# An antibody Fv against the helical face of a HicA toxin

The surface covered by the binder was mostly helical, with a strand and several loops at its edges, and it mixed hydrophobic side chains with charged ones. It belonged to a type II toxin-antitoxin system HicA family toxin from Eubacteriales. All structures and outcomes here came from prediction, and no affinity was measured.

Target sequence: MSTIEKRLQKFYKKPIPNDITFSDIEVLAEYFGCQIITGGNHSKKVVHKASGTVIPIPVHGKYVKEAYIKELKVLFDSVGRS

Starting Fv: VH: EVQLVQSGAEVKKPGESLKISCKGSGYTFTWPQIGWVRQMPGKGLEWMGLIHPGDSRTEYSPSFQGQVTISADKSITTAYLQWSSLKASDTAMYYCARILEVSTPEDNSWGQGTLVTVSS VL: DIVMTQTPLSSPVTLGQPASISCRSSQSLLLYGFLQVLSWLQQRPGQPPRLLIYEASDRASGVPDRFSGSGAGTDFTLKISRVEAEDVGVYYCMQILKRPYTFGGGTKVEIK

Backbone model:
């Protein structure tokens, strides 16, 4: 199983894992053709330029909160399937 | 809560044009893809196509390619289904739907339907 | 195109008895190597369709536990353990793995 397949399996696991890091999001965002933009004070954004979608991801400690995982799933499903 | 509200029923004659709408609400950051589904009287469901509203990219089922136009206005979160020249065979119920079953099933939503009747 | 074949066409059942609906796809509905991208929709008379089951076996919010989905690959089943009057309607399987998205032909569940 490839590294991206392992990350996809974790990301789409139910219930949504509580241990998804921003580094995990960076890999998945790149896989789905999104960009990562760093804002001031260590805030991060996942950007899909073609649609103009911007999902701000607060970096509070090690893990990304479920609400942002849900928003990312909506974005990735919209851009990742043909 | 994602909601899809469609424009009202239409009674038209063959050869007339028509544009029906589907207004979405309840989105946070991402305006999801919107699909259109036809249900002819007494028949099953047929996927017509979809639009990715961010880049306006459309995809059509082969049966509907060239028969209808799907468009969107992102600024008012509205998708459209349009005919340049209606036929009697276009008589059907038309649904818009947000179909994202893989990721966020709670955001999966169908409009209430728009009945289009085309008769002379 | 992925062809979705649904049986039976009609399922008349006695109240309180089980119903079983089969859906077969012309191609595997596996995504990313682990997701079964097969949904079941319920359309009650006079209403739009609603999501009943997603990912082959997961119930959507508010769906009673008498509804269950199973299957993998190309063969899927929807079961209603005890049919109630409110379950009357037409049930569709649907795939969103590949465009064009496609539906089964529908199964009418009715009380006999």
């Amino acid at each position: 199983m490839s590294t991206i397949e392992k990350r996809l399996q974790k990301f789409y696991k139910k219930p949504i894992p509580n241990d998804i890091t921003f580094s995990d999001i960076e890999v998945l965002a790149e896989y789905f053709g999104c960009q990562i933009i760093t804002g001031g004070n260590h805030s991060k954004k996942v950007v899909h330029k073609a649609s103009g979608t911007v999902i701000p991801i607060p970096v509070h400690g090690k893990y990304v909160k479920e609400a942002y995982i849900k928003e990312l799933k909506v974005l990735f499903d919209s851009v990742g399937r043909s | 809560e994602v909601q899809l509200v469609q424009s009202g029923a239409e009674v038209k004659k063959p050869g007339e044009s028509l544009k029906i709408s589907c207004k979405g609400s309840g989105y946070t950051f991402t305006w999801p893809q919107i699909g259109w589904v036809r249900q002819m009287p007494g028949k099953g469901l047929e996927w017509m196509g979809l639009i990715h509203p961010g880049d306006s990219r459309t995809e059509y089922s082969p049966s509907f390619q060239g028969q209808v136009t799907i468009s969107a206005d992102k600024s008012i979160t509205t998708a459209y289904l349009q005919w340049s020249s209606l036929k009697a065979s276009d008589t059907a119920m038309y649904y818009c739907a947000r179909i994202l079953e893989v990721s966020t099933p709670e955001d999966n939503s169908w409009g209430q339907g728009t009945l289009v009747t085309v008769s002379s | 195109d992925i062809v979705m074949t649904q049986t039976p066409l009609s399922s008349p059942v006695t109240l309180g008895q089980p119903a079983s609906i089969s859906c077969r796809s012309s191609q595997s509905l596996l995504l990313y190597g682990f997701l079964q991208v097969l949904s079941w929709l319920q359309q009650r008379p006079g209403q739009p369709p609603r999501l009943l089951i997603y990912e082959a076996s997961d119930r959507a919010s508010g769906v009673p536990d008498r509804f269950s989905g199973s299957g993998a690959g190309t063969d899927f089943t929807l079961k209603i353990s005890r049919v109630e009057a409110e379950d009357v309607g037409v049930y569709y399987c649907m795939q969103i793995l590949k465009r064009p998205y496609t539906f089964g032909g529908g199964t009418k569940v009715e009380i006999k």

Residues were numbered sequentially along each chain. Binder residues are marked VH or VL, and unmarked residues belong to the target. Each step mutated the parent, meaning the best design up to that point.

## The heavy-chain loops and their light-chain neighbors

Step 1 combined VH F29->L in CDR-H1 with VL Y54->P in the framework, and predicted affinity was essentially unchanged. The phenylalanine had rested against target I55, P56 and E71. The smaller leucine kept only the E71 contact, including a backbone hydrogen bond that needed no aromatic ring. The proline gave up a marginal contact with K14. The parent was retained.

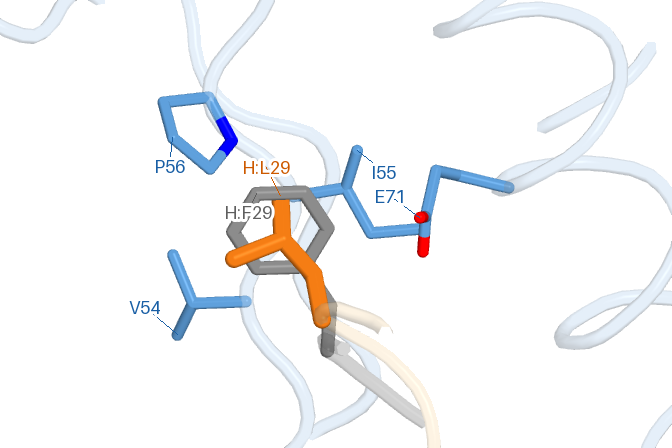
VH F29->L beside target V54, I55, P56 and E71, with the old side chain gray, the new one orange and target residues blue. In every panel, a dashed line is a polar contact in that particular model; the description keeps to bonds found in a majority of the models.

In step 2, VH F29->P and VH G54->L in CDR-H2 were neither favored nor disfavored by the calculation. Proline, which has no amide hydrogen, lost the backbone bond to E71 and most of the packing, while the leucine only grazed T53. The binder shifted on the target, and neither mutation was kept. The ring at VH 29 again appeared dispensable.

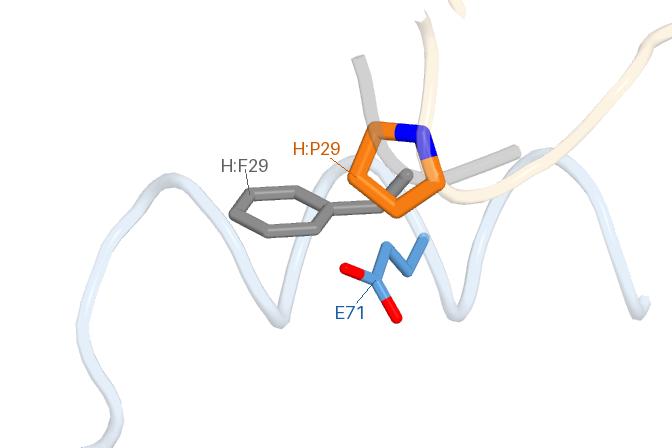
VH F29->P near target E71, with the old binder superposed on the new pose.

Two CDR-H3 mutations in step 3, VH R98->M and VH S103->R, left predicted affinity about level. The serine had hydrogen-bonded to D77 and the K73 backbone, and VH R98 had brushed V74, but neither replacement found a stable partner. The contacts did not explain why these losses cost so little. The parent stayed.

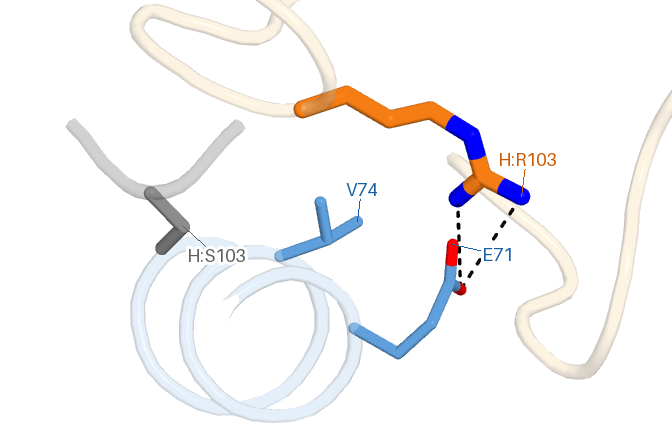
VH S103->R with target E71 and V74, the old binder overlaid on the new pose.

Step 4 paired VH T104->E in CDR-H3 with VL Y32->F in CDR-L1, and the calculation showed no clear preference. Where threonine had only skimmed K70, glutamate lay against it and formed a salt bridge with K73, although the bridge from VH E106 to K70 disappeared. The phenylalanine kept L8 and Y12 and exchanged target F32 for R81. Gains and losses may have cancelled, and the pair was dropped.

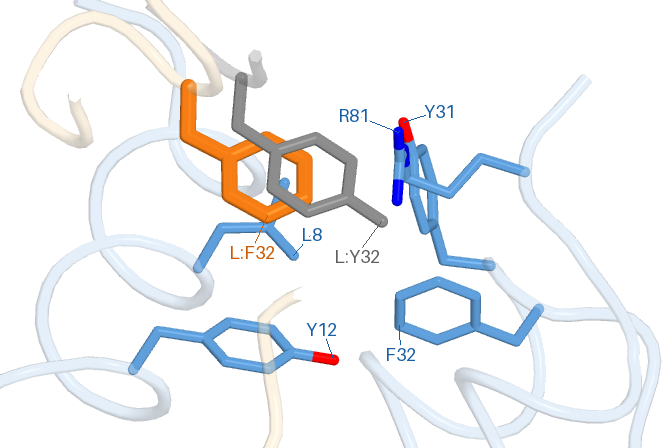
VL Y32->F among target L8, Y12, Y31, F32 and R81.

With VH P32->S in CDR-H1 and VH V102->D in CDR-H3, predicted affinity fell sharply in step 5. The variant could not be placed reliably on the target. In the parent, the valine sat against Y12 and the proline lightly touched V74 and S78. Placing a charge against an aromatic ring, or loosening CDR-H1, could each have been responsible.

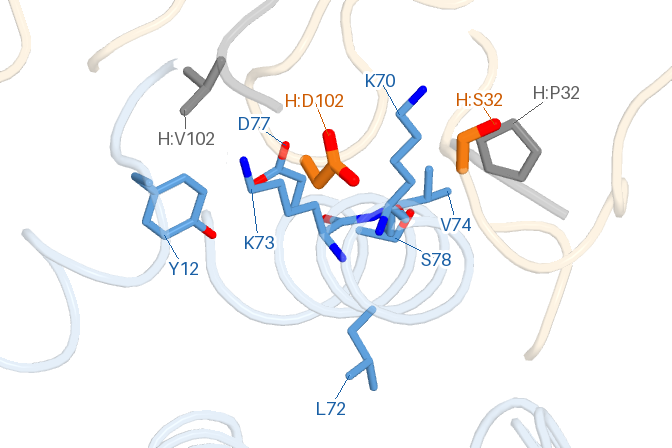
VH V102->D and VH P32->S laid onto the parent's pose, near target Y12, K73, V74, D77 and S78.

## Around target V74, D77 and R81

Step 6 introduced VH G54->S in CDR-H2 and VH L100->Y in CDR-H3, and predicted affinity rose. The leucine had made only glancing contacts with V74, D77 and R81, whereas the larger tyrosine settled against V74. The serine remained peripheral, near S51 and T53. VL Y32 and the VL L97 backbone engaged R81, and VL R99 moved its hydrogen bond from the R81 backbone to that of D77. Closer packing may have outweighed the loss of the VH E106 salt bridge and the VL L35 contact with Y12, but neither mutation was tested alone. Both entered the new parent.

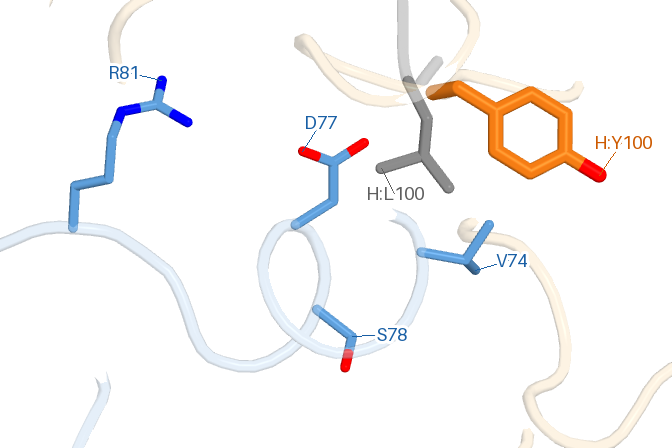
VH L100->Y beside target V74, D77, S78 and R81.

VL Y32->V and the CDR-L3 mutation VL K98->D, made in step 7, were strongly disfavored by the calculation. No dependable binding mode emerged. The tyrosine had spanned L8, Y12 and R81, a reach that valine probably could not match. The lysine had scarcely contacted R81, but its charge reversal may also have contributed.

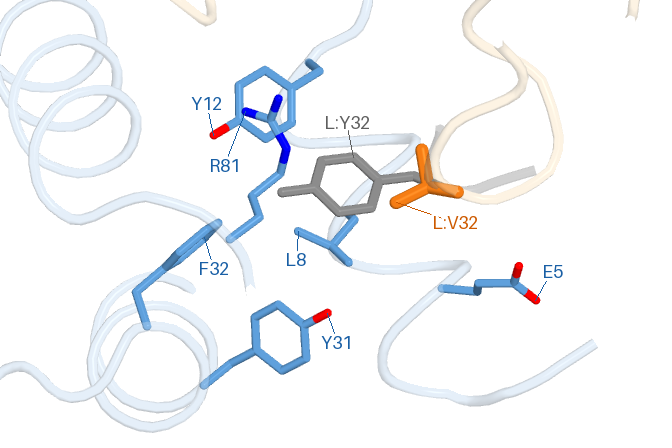
VL Y32->V placed on the parent's pose, with target residues including L8, Y12 and R81.

In step 8, VH T104->D with VL I96->L in CDR-L3 was favored by the calculation. The threonine had no lasting contact in this parent, while aspartate lay against K70 and formed a salt bridge with K73. VL 96 stayed at the fringe of R81, VL L35 regained Y12, and VH Y100 lost its packing against V74. An acid plausibly suited the two lysines, yet glutamate had made the same contacts in step 4 without benefit, so side-chain length, the partner mutation or the background may have mattered. This variant became the parent.

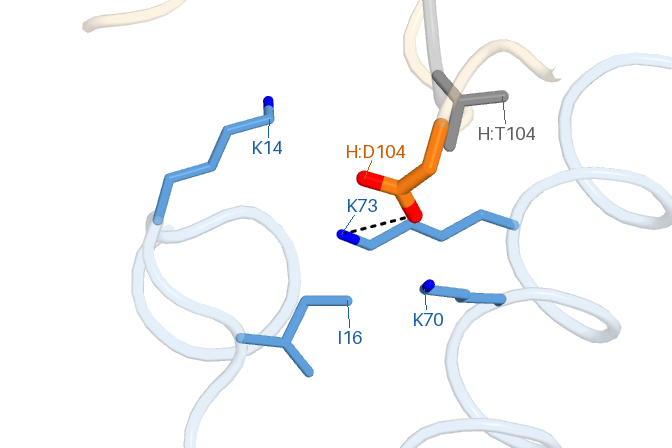
VH T104->D with target K14, I16, K70 and K73.

Step 9 tested VH Q33->A in CDR-H1 with VH H52->Y in CDR-H2, and predicted affinity fell steeply. Alanine removed a hydrogen bond to the D77 backbone. Tyrosine still touched S78 but lacked the histidine's bonds to its side chain and backbone. The binder moved, and VH T28 and VH T30 lost their bonds to E71. This suggested that bulk could not replace well-placed polar groups at the end of the helix.

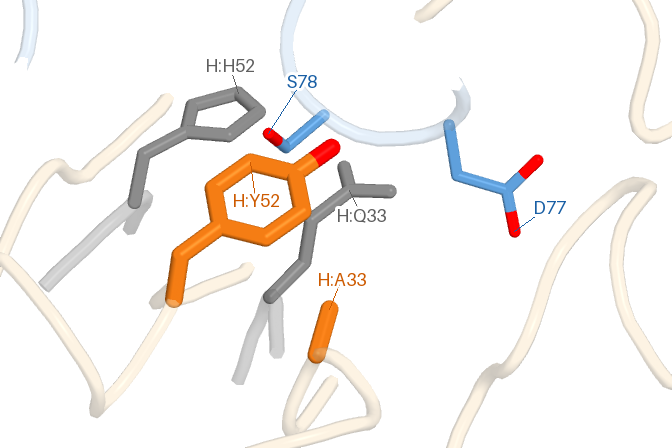
VH H52->Y and VH Q33->A beside target D77 and S78.

## The light-chain flank and CDR-H3

Step 10, VL L31->R in CDR-L1 with VL Y54->R, was heavily disfavored. The leucine had rested on R81 and the tyrosine on K14. Arginine at VL 31 made no steady contact, and at VL 54 it brought a positive charge close to K14. Repulsion from these basic target residues was a likely cause, though hydrogen bonds to E71 were also lost.

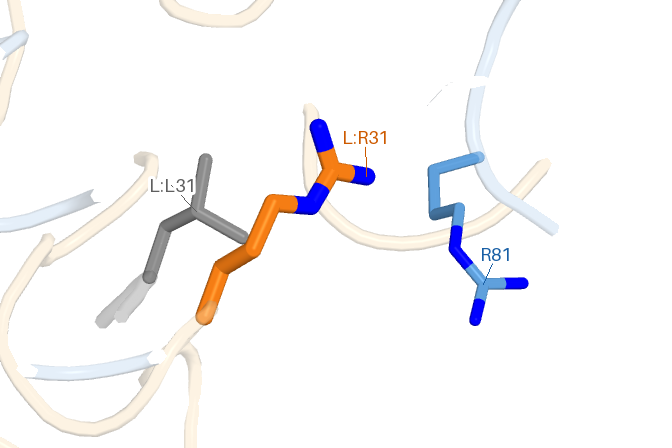
VL L31->R next to target R81.

After VH S103->G and VL R99->K in step 11, predicted affinity dropped far below the parent's. The serine had fitted against K73 and V74 and bonded to D77 through both its hydroxyl and its backbone, while the CDR-L3 arginine had reached the D77 backbone. Neither the flexible glycine nor the shorter lysine held a contact, which pointed to a weakened network around D77.

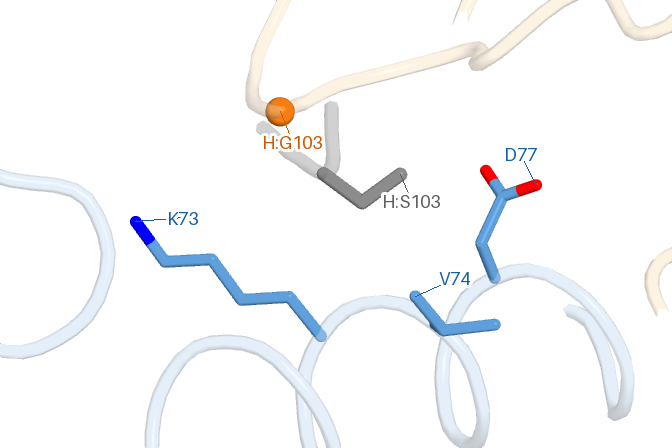
VH S103->G with target K73, V74 and D77.

Step 12 combined VH V102->H with VL Y54->R and produced a large fall in predicted affinity. Histidine stayed against Y12 and added a hydrogen bond to it, but the valine's backbone bond to D77 was gone. Arginine again sat near K14. Because the earlier variant with proline at VL 54 had been tolerated, the added charge seemed a likelier liability than the missing ring, although its effect was not isolated.

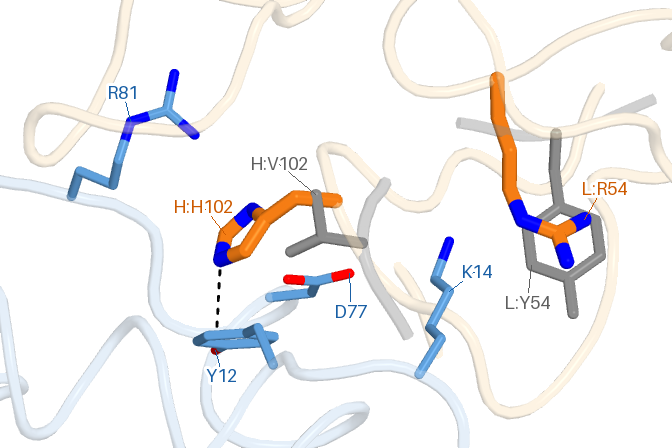
VH V102->H and VL Y54->R among target Y12, K14, D77 and R81.

VL L31->I and the CDR-L3 mutation VL L97->F were markedly disfavored in step 13. Both positions kept their hold on R81, the first by packing and the second through its backbone, so local contacts did not explain the result. Across the interface, CDR-H1 lost hydrogen bonds to E71 and its contact with P56, possibly reflecting a subtle change in how the Fv sat.

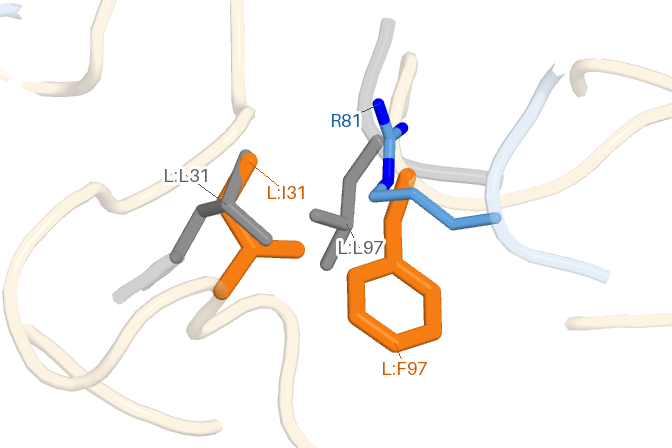
VL L97->F and VL L31->I around target R81.

## CDR-H1, CDR-L1 and neighboring loops

In step 14, VH P32->N with VH S54->I lowered predicted affinity substantially. Isoleucine made fuller contact with T53 than serine had, but asparagine lost the proline's light touch on V74, and CDR-H1 contacts with E71 and P56 gave way. Together with step 5, this suggested that the proline helped shape the loop, although a second mutation was present both times.

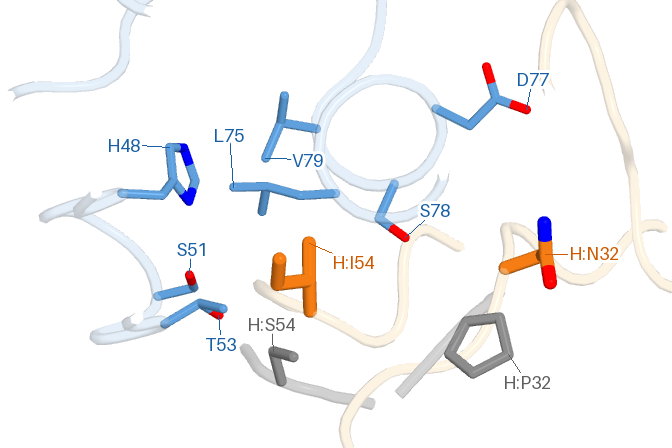
VH S54->I and VH P32->N with target residues including S51, T53, L75 and S78.

Step 15 made VL L31->Q and VL Y32->T, which the calculation disfavored by a wide margin. The complex could not be modelled with confidence. In the parent, the leucine lay along R81, while the tyrosine covered L8 and Y12 and bonded through its backbone to Q9. The polar replacements probably offered too little hydrophobic surface for this patch.

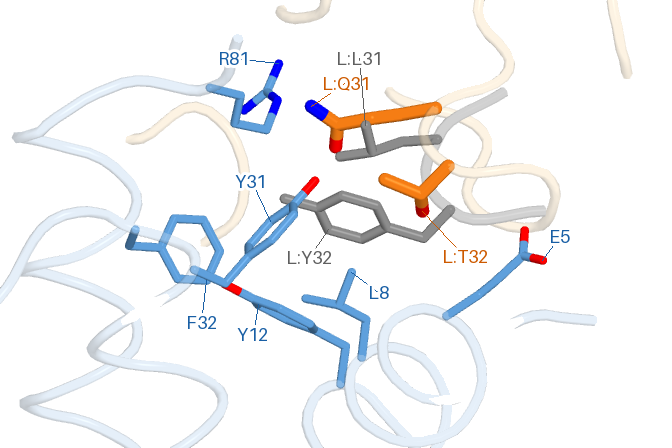
VL Y32->T and VL L31->Q overlaid on the parent's pose, near target L8, Y12, F32 and R81.

When step 16 joined VH S103->G to VL Y32->F, predicted affinity fell greatly. The phenylalanine kept L8 and Y12 and extended to target Y31, F32 and R81, but lost the backbone bond to Q9. Glycine again gave up K73, V74 and D77. Since phenylalanine had been tolerated in step 4, glycine was the likelier cause. Arginine at VH 103 had also lost contacts in step 3 with little penalty, so glycine's flexibility or the different parent may have mattered.

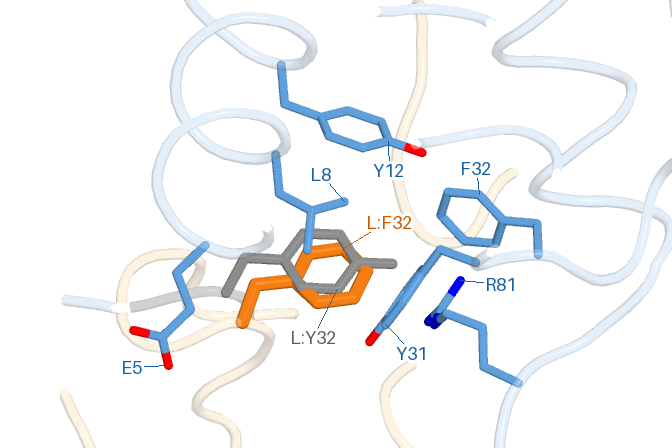
VL Y32->F surrounded by target E5, L8, Y12, Y31, F32 and R81.

## The whole interface

The best design was the step 8 variant, carrying VH G54->S, VH L100->Y, VH T104->D and VL I96->L. The calculation favored it strongly over the starting Fv, with moderate confidence in its modelled interface.

Final Fv: VH: EVQLVQSGAEVKKPGESLKISCKGSGYTFTWPQIGWVRQMPGKGLEWMGLIHPSDSRTEYSPSFQGQVTISADKSITTAYLQWSSLKASDTAMYYCARIYEVSDPEDNSWGQGTLVTVSS VL: DIVMTQTPLSSPVTLGQPASISCRSSQSLLLYGFLQVLSWLQQRPGQPPRLLIYEASDRASGVPDRFSGSGAGTDFTLKISRVEAEDVGVYYCMQLLKRPYTFGGGTKVEIK

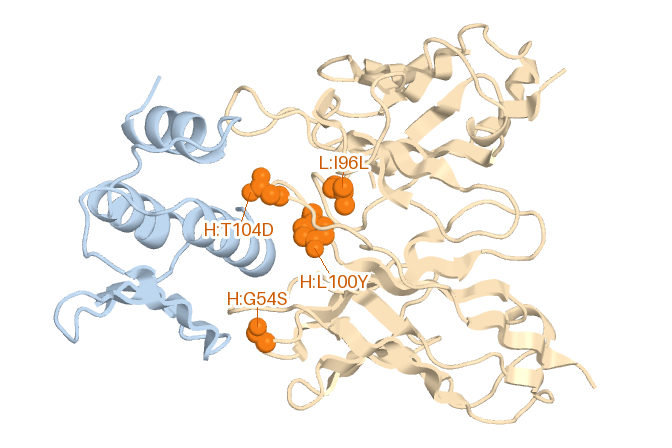
The final complex, with the target pale blue, the binder pale orange and side chains that differ from the start shown as orange spheres.

The predictions favored a polar center, with VH Q33, VH H52, VH S103 and VL R99 hydrogen-bonded around target D77 and S78, and with VH T28 and VH T30 holding E71. Beside it, they favored an aromatic ring at VL 32 over L8 and Y12, valine at VH 102 against Y12, and leucine at VL 31 along R81. Acids faced the target's lysines, VH D104 at K70 and K73, and VL E55 and VL D58 at K14. Serine at VH 54 with tyrosine at VH 100 was favored as a pair, whereas VH 29 tolerated smaller residues in the starting design.

Because every mutation had a partner, the features to avoid were inferred from pairs. The predictions disfavored variants with positive charge facing K14 or R81, a small nonaromatic residue at VL 32, glycine at VH 103, or a replacement for VH P32 or VH V102, as well as the variant that gave up the hydrogen bonds of VH Q33 and VH H52.